The binder covers a surface of the ATP-dependent Clp protease adaptor ClpS from Ancylomarina where a helix, bearing tyrosines, a leucine and several polar side chains, lies beside a strand. The binder is a 73-residue minibinder that meets this target with its second and third helices.

The target sequence is: MKDPEHVLCLHNDNIHSFDYVVETLMEVCGHTSDQAEQCAYLTHYKGKSEVKVGRLSDLSVLQKQLENRGLTISVETNKTAY

The starting binder sequence is: MSKLVKRMQALQKKKTLSPADLEEMLEAMEEFREYQVSGRPPKSDKEALSPEDVEMMNKLMRGAFKALRKKMQ

Predicted structure:
């Protein structure tokens, strides 16, 4: 139960509607509507938002699923940057 | 009471959010999101939030998102 290895991040792409992003996050990642809205709003205003933390292999599956739905996704090392 | 909660409560009491206030609100929301996703304590609190503070933040987050939704419209 140490530090998580990687973080799945959603990037603002100005292509997809807010509602599409929310629905996609709920469907693929199992977010509640509140969690998906938080992620979408933060992505819009901050340019990027953390979606999920986990092992690289697990997140790579989610990355491909989200990218197949048109979202811009990265998987980054989970660093405690302050 | 957590510093994160205090920051959000103070912002919610304002009649109008300046650009600086909006940025502070977004930062606080981002810190809580990271806590929910990664389990890392918020930068200002250094330890897990109490169940009471988490519940308060959930309420404050909904109010903040409502305000942001209005601005996007």
């Amino acid at each position: 139960m140490k530090d998580p290895e990687h973080v799945l991040c959603l990037h603002n792409d100005n292509i997809h509607s807010f509602d599409y992003v929310v629905e996609t996050l709920m469907e693929v990642c199992g977010h509640t509507s509140d969690q998906a809205e938080q992620c979408a709003y933060l992505t819009h205003y901050k340019g990027k938002s953390e979606v999920k933390v986990g092992r690289l292999s697990d997140l790579s599956v989610l990355q491909k699923q989200l990218e197949n739905r048109g979202l811009t996704i990265s998987v980054e090392t989970n660093k405690t940057a302050y | 009471m957590s510093k994160l909660v205090k920051r959000m409560q103070a912002l919610q009491k304002k009649k109008t959010l300046s650009p600086a206030d909006l940025e502070e609100m977004l930062e606080a929301m981002e810190e809580f999101r990271e806590y929910q996703v990664s389990g890392r304590p918020p930068k200002s609190d250094k330890e897990a939030l109490s169940p009471e503070d988490v519940e308060m933040m959930n309420k404050l987050m909904r109010g903040a998102f409502k305000a942001l939704r209005k601005k996007m419209q």

All structures and binding outcomes here come from prediction, and none has been measured. Each candidate is built on the reference, the best design so far, and its replacements are kept only if it becomes the new reference. Replacements are always in the binder, and residues of the target are identified as such.

The first candidate, Glu30Ser, shortens a side chain that rests against target Lys46. Its predicted binding is on par with the reference. Serine only brushes target Leu42 and Lys46, which suggests that the glutamate's contact contributes little.

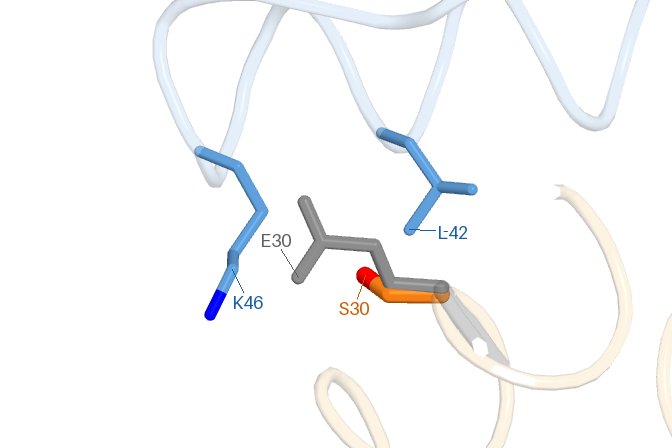
Glu30Ser beside target Leu42 and Lys46, with the old side chain in gray, the new one in orange and target residues in blue. In every panel, a dashed line is a polar contact in that particular model; a bond that most other predictions lack is treated as absent in the text.

Arg33Pro removes an arginine that hydrogen-bonds to the backbone of target Gln35 and Glu50 and lies against target Cys39 and Leu42. Introduced into this binder, it is predicted to be neutral. Pro33 and Phe32 now touch target Gln38, and binder Asn58 hydrogen-bonds to it, perhaps offsetting the lost contacts and proline's usual cost in a helix.

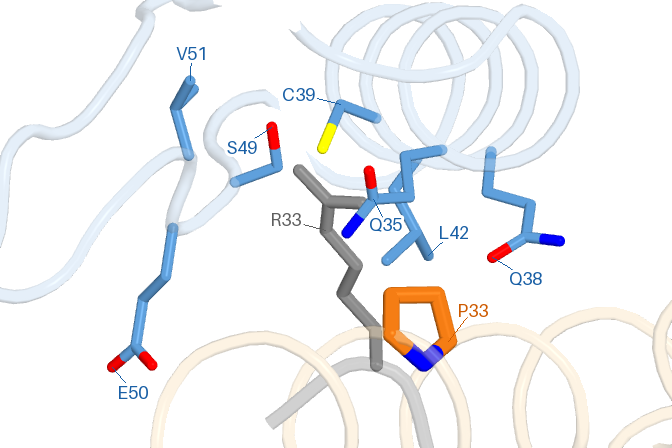
Arg33Pro among target Gln35, Gln38, Cys39, Leu42 and Glu50.

Arg62Tyr and Leu68Val alter the third helix, where Arg62 grazes target Asp34 and Leu68 sits against target Tyr41 and Tyr45. The candidate's modelled affinity probably stays level with the reference. Tyr62 remains marginal and Val68 has no lasting contact, so the contacts do not explain why the lost packing is tolerated.

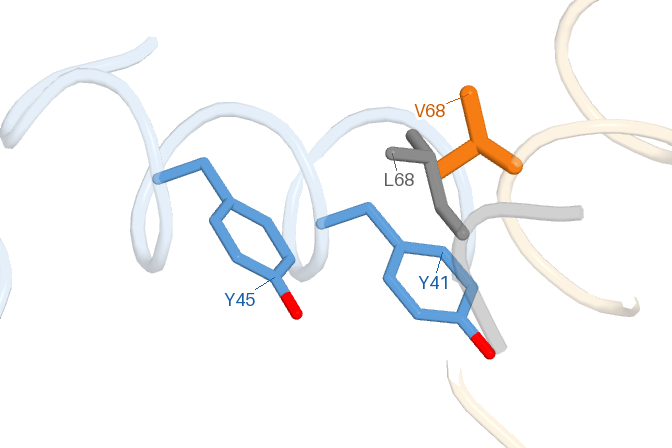
Leu68Val beside target Tyr41 and Tyr45.

Glu30Ala trims the glutamate lying against target Lys46, while Lys43Leu changes a loop residue with no stable target contact. The computed effect on binding is neutral. Ala30 just reaches target Leu42, and binder Glu27 forms a salt bridge with target Lys46. As with serine, Glu30 appears dispensable.

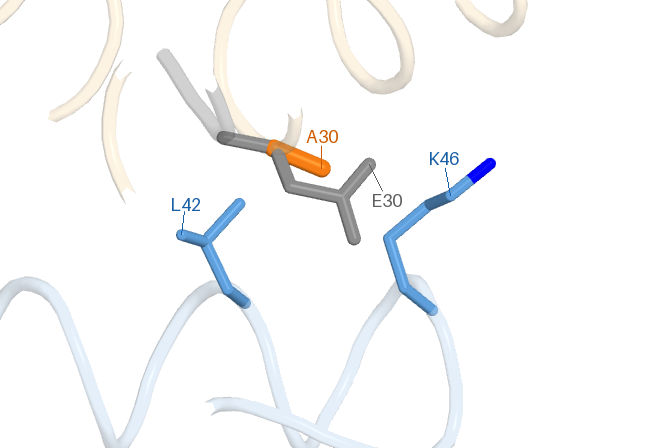
Glu30Ala beside target Leu42 and Lys46.

Arg40Leu is paired with Arg69Lys. Arg40 skims the target loop from Asn78 to Thr80, whereas Arg69 forms a salt bridge with target Glu37 and leans on target Tyr41. Predicted binding resembles that of the reference. Both new residues make only glancing contact, and the salt bridge disappears. New packing between Met29 and target Leu42, with a hydrogen bond from Asn58 to target Gln38, may compensate.

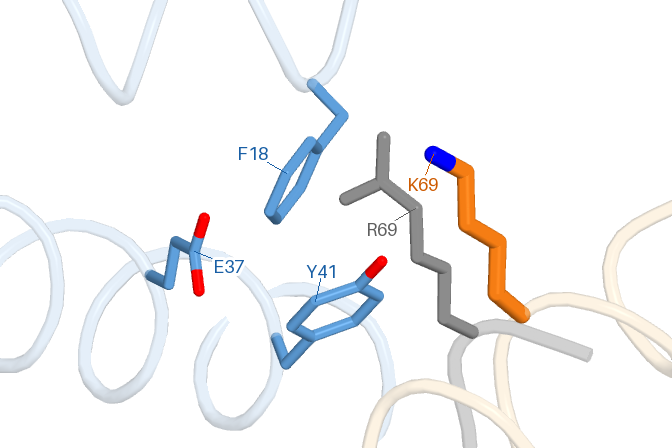
Arg69Lys with target Phe18, Glu37 and Tyr41.

Arg40Tyr and Lys43Tyr place aromatic rings in the binder's loop, where the arginine lightly touches the target and the lysine makes no steady contact. The predicted outcome is no change in binding. Tyr40 grazes target Glu5 and Thr80 and Tyr43 remains free, so neither ring seems to find a surface to settle on.

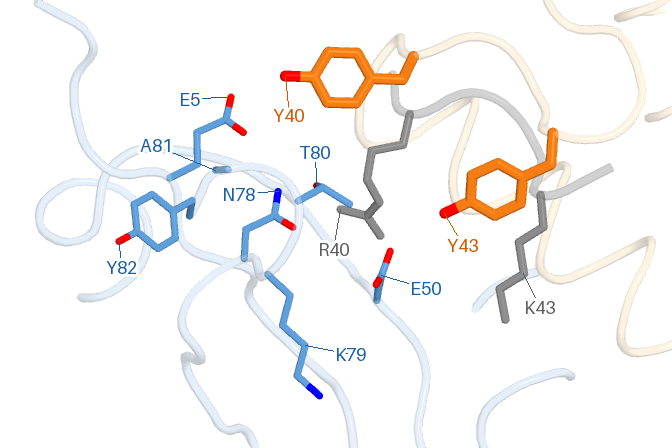
Arg40Tyr and Lys43Tyr with target Glu5, Glu50 and Asn78 through Tyr82.

Arg33Gln substitutes a neutral amide for the arginine that bonds to the target backbone at Gln35 and Glu50. This candidate is expected to bind about as well as the reference. Glutamine keeps the bond to target Glu50 and lies against target Gln38 and Leu42, suggesting that the site does not require a positive charge.

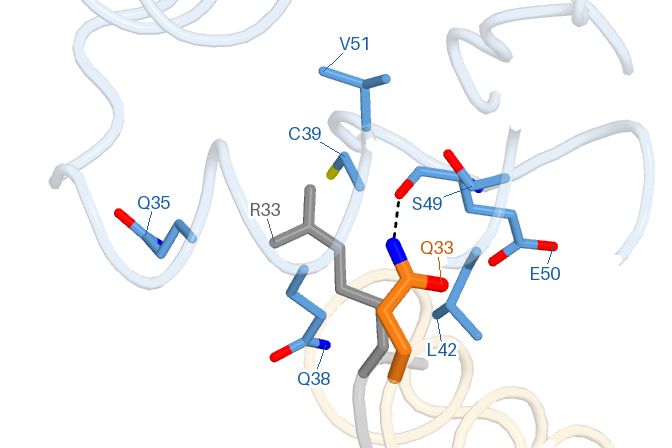
Arg33Gln among target Gln35, Gln38, Leu42 and Glu50.

Arg33Asn puts a shorter amide at the same backbone-binding position, and Arg62Lys replaces the arginine that grazes target Asp34. Together they are a predicted improvement, and this candidate becomes the reference. Asn33 makes the contacts seen with glutamine and adds a hydrogen bond to target Gln38, as does binder Gln36. Lys62 forms a salt bridge with target Asp34. Either the closer polar fit or the charge pair could account for the gain.

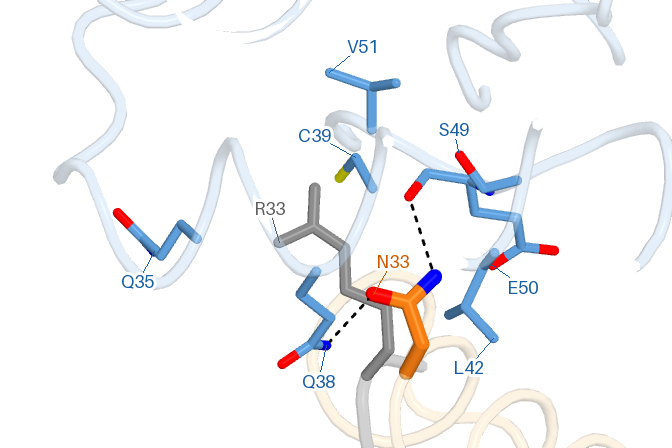
Arg33Asn among target Gln35, Gln38, Leu42 and Glu50.

Asn33His and Val37Leu enlarge the asparagine bonded to target Gln38 and Glu50 and the valine lying along the target strand from Glu50 to Lys52. Computed affinity probably remains level with the reference. Histidine reproduces the asparagine's contacts and leucine extends to target Val53, but binder Ser38 loses its hydrogen bonds to target Glu50 and Asn78. The gains and losses may cancel.

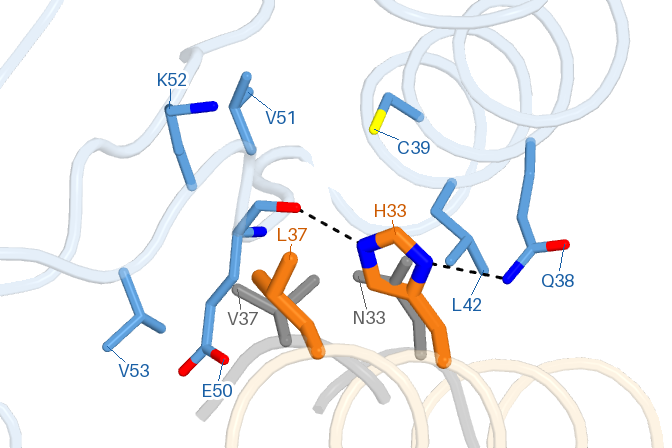
Asn33His and Val37Leu with target Gln38, Leu42 and Glu50 through Val53.

Asn33Asp and Lys62Glu bring negative charge to the position bonded to target Gln38 and Glu50 and to the one paired with target Asp34. The predicted effect is unfavorable. Asp33 retains only its contact with target Leu42, Glu62 disengages, and binder Gln36 and Met61 lose their hold on target Gln38. Repulsion by the target's acidic residues is a plausible cause, though the share of each replacement is unknown.

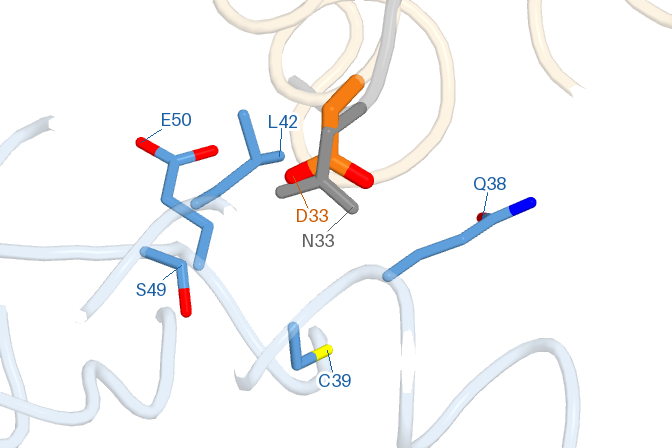
Asn33Asp among target Gln38, Cys39, Leu42 and Glu50.

Met29Ile replaces a methionine that scarcely reaches target Leu42. Modelled binding surpasses that of the reference, and the replacement is carried forward. Isoleucine settles against that leucine, while binder Phe65 gains contacts with target Glu37 and Tyr41, and Met72 with target His44. The less flexible, branched side chain may fill this hydrophobic spot better and help seat the third helix.

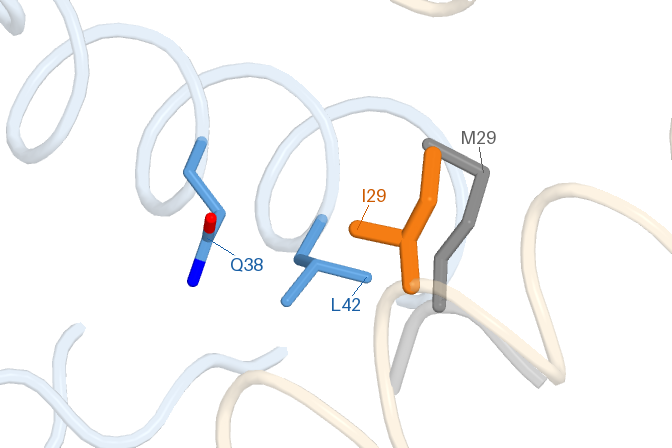
Met29Ile beside target Gln38 and Leu42.

Met61Thr puts a short, polar residue in place of a methionine resting on target Gln38. The outcome is a predicted decline in binding. Threonine still touches the glutamine, but Asn33 no longer packs against it, and Ser38 loses its bonds to target Glu50 and Asn78. Methionine's length and greater helix propensity may support the surrounding interface.

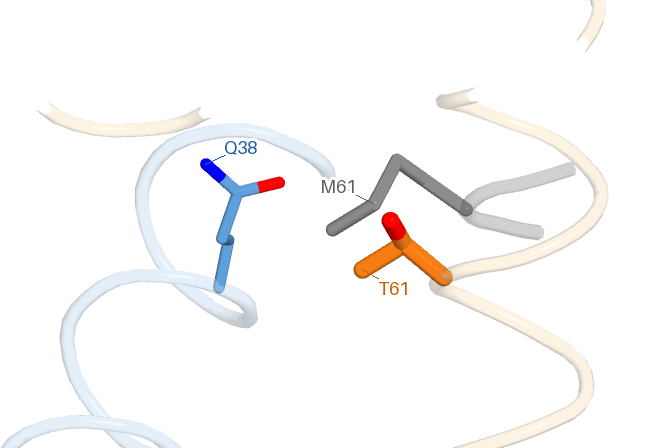
Met61Thr beside target Gln38.

Leu26Val and Arg40Ala shorten a leucine that contacts target Tyr45 and Lys46 and an arginine that now rests on target Thr80. The candidate is predicted to be a poorer binder than the reference. Val26 keeps the same partners, Ala40 loses contact, and the Ser38 hydrogen bonds are again absent. Looser packing by valine, release of the loop, or both could be responsible.

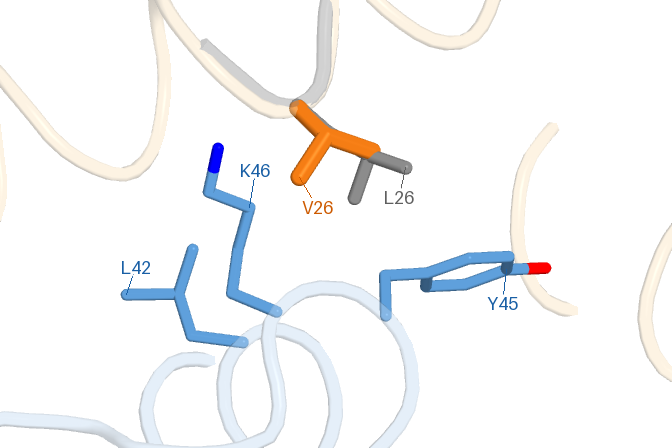
Leu26Val with target Leu42, Tyr45 and Lys46.

Met72Asp replaces a methionine nestled among target Phe18, Tyr41, His44 and Tyr45. In this binder it is a large setback for predicted binding. Aspartate touches and hydrogen-bonds to target Tyr45 but abandons the other rings. A short carboxylate is costly to strip of water, and its hydrogen bond probably cannot repay the lost nonpolar contact.

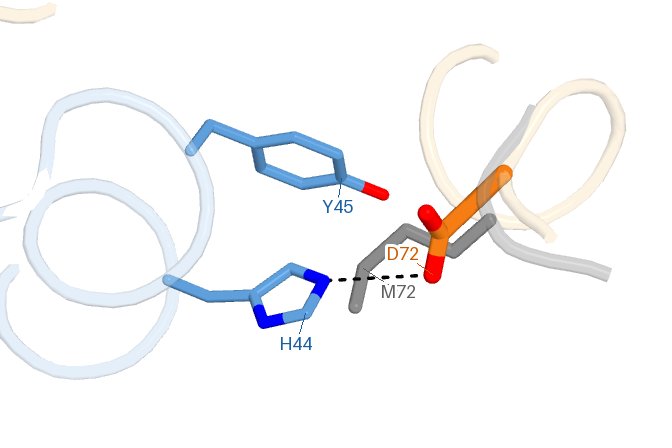
Met72Asp beside target His44 and Tyr45, with the old binder superimposed on the new pose.

Phe32Leu is combined with Phe65Tyr. Phe32 only brushes target Gln38, whereas Phe65 spreads across target Asp34, Glu37, Gln38 and Tyr41. Predicted affinity probably sinks below the reference. Leu32 stays peripheral, and Tyr65 gains a hydrogen bond to target Gln38 but leaves the acidic residues, while Met61 loses its contact. Accommodating the hydroxyl may displace the ring, although an effect of Phe32Leu cannot be excluded.

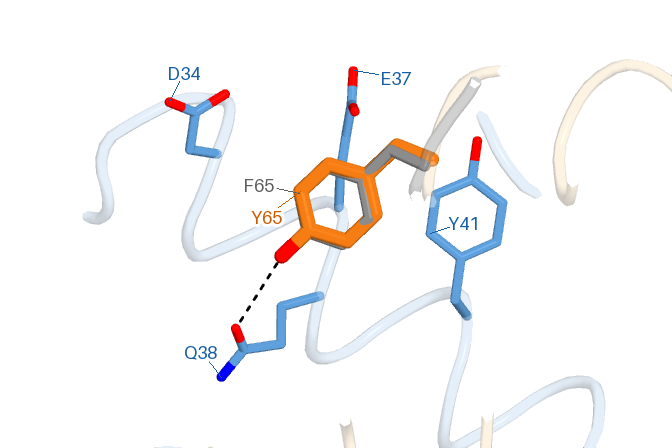
Phe65Tyr with target Asp34, Glu37, Gln38 and Tyr41.

Gln12Leu, in the first helix, and Pro41Tyr, in the loop, change residues with no persistent target contact. The computed effect on binding is favorable, and both enter the reference. Neither new side chain engages the target steadily, and Arg40 ceases to pack against target Thr80, so the contacts offer no explanation. An influence on the binder's own fold is possible.

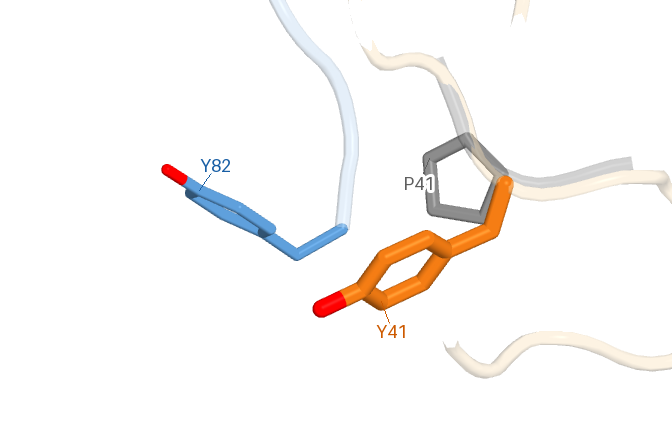
Pro41Tyr in the binder, with target Tyr82.

Leu68Val, now on its own, shortens the leucine that lies against target Tyr41 and Tyr45 and bonds to the latter through its backbone. Predicted binding trails far behind the reference. Valine touches both rings, but the backbone bond is lost and Met72 parts from target Phe18. Since the same replacement is tolerated alongside Arg62Tyr in the starting design, its cost seems to depend on context: leucine's reach may matter more once this end of the helix is closely seated.

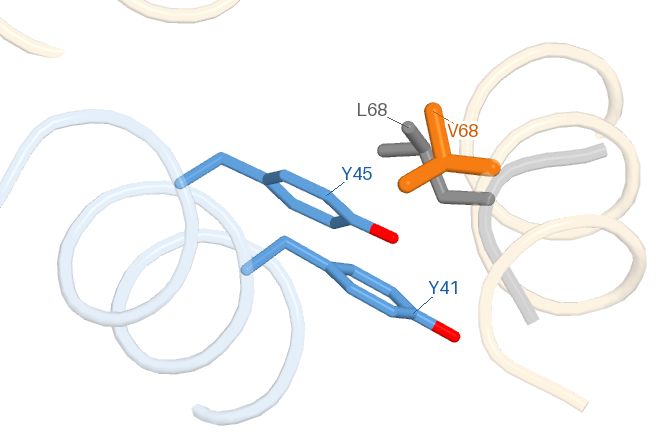
Leu68Val with target Tyr41 and Tyr45.

The best design overall carries Gln12Leu, Met29Ile, Arg33Asn, Pro41Tyr and Arg62Lys. It is predicted to bind far better than the start, and its interface is modelled with confidence.

Its sequence is: MSKLVKRMQALLKKKTLSPADLEEMLEAIEEFNEYQVSGRYPKSDKEALSPEDVEMMNKLMKGAFKALRKKMQ

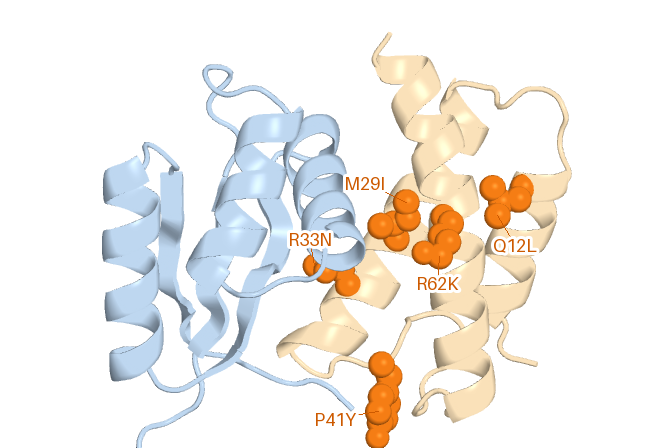
The final complex, with the target in pale blue, the binder in pale orange and side chains that differ from the start as orange spheres.

Against this surface, the predictions favor a binder that lays well-fitted nonpolar side chains along the target helix. Met72 and Leu68 have the clearest support, covering the aromatic patch of target Phe18, Tyr41, His44 and Tyr45. Isoleucine is preferred to methionine at position 29, against target Leu42, and methionine to threonine at position 61, against target Gln38. Leu26 and Phe65 also appear worth keeping, although the evidence comes from paired replacements.

Around this core, the predictions favor a compact, neutral hydrogen-bonding residue at position 33, asparagine or perhaps histidine, that links target Gln38 to the backbone of target Glu50, together with a lysine at position 62 facing target Asp34. Positions 30, 43 and 69 appear tolerant in the starting design, and binder Leu12 and Tyr41 are favored as a pair without steady target contact. The changes to avoid are a short acidic residue at position 72, acidic residues at 33 and 62 together, and shorter, branched side chains at 61 or 68 once the surrounding interface is closely fitted.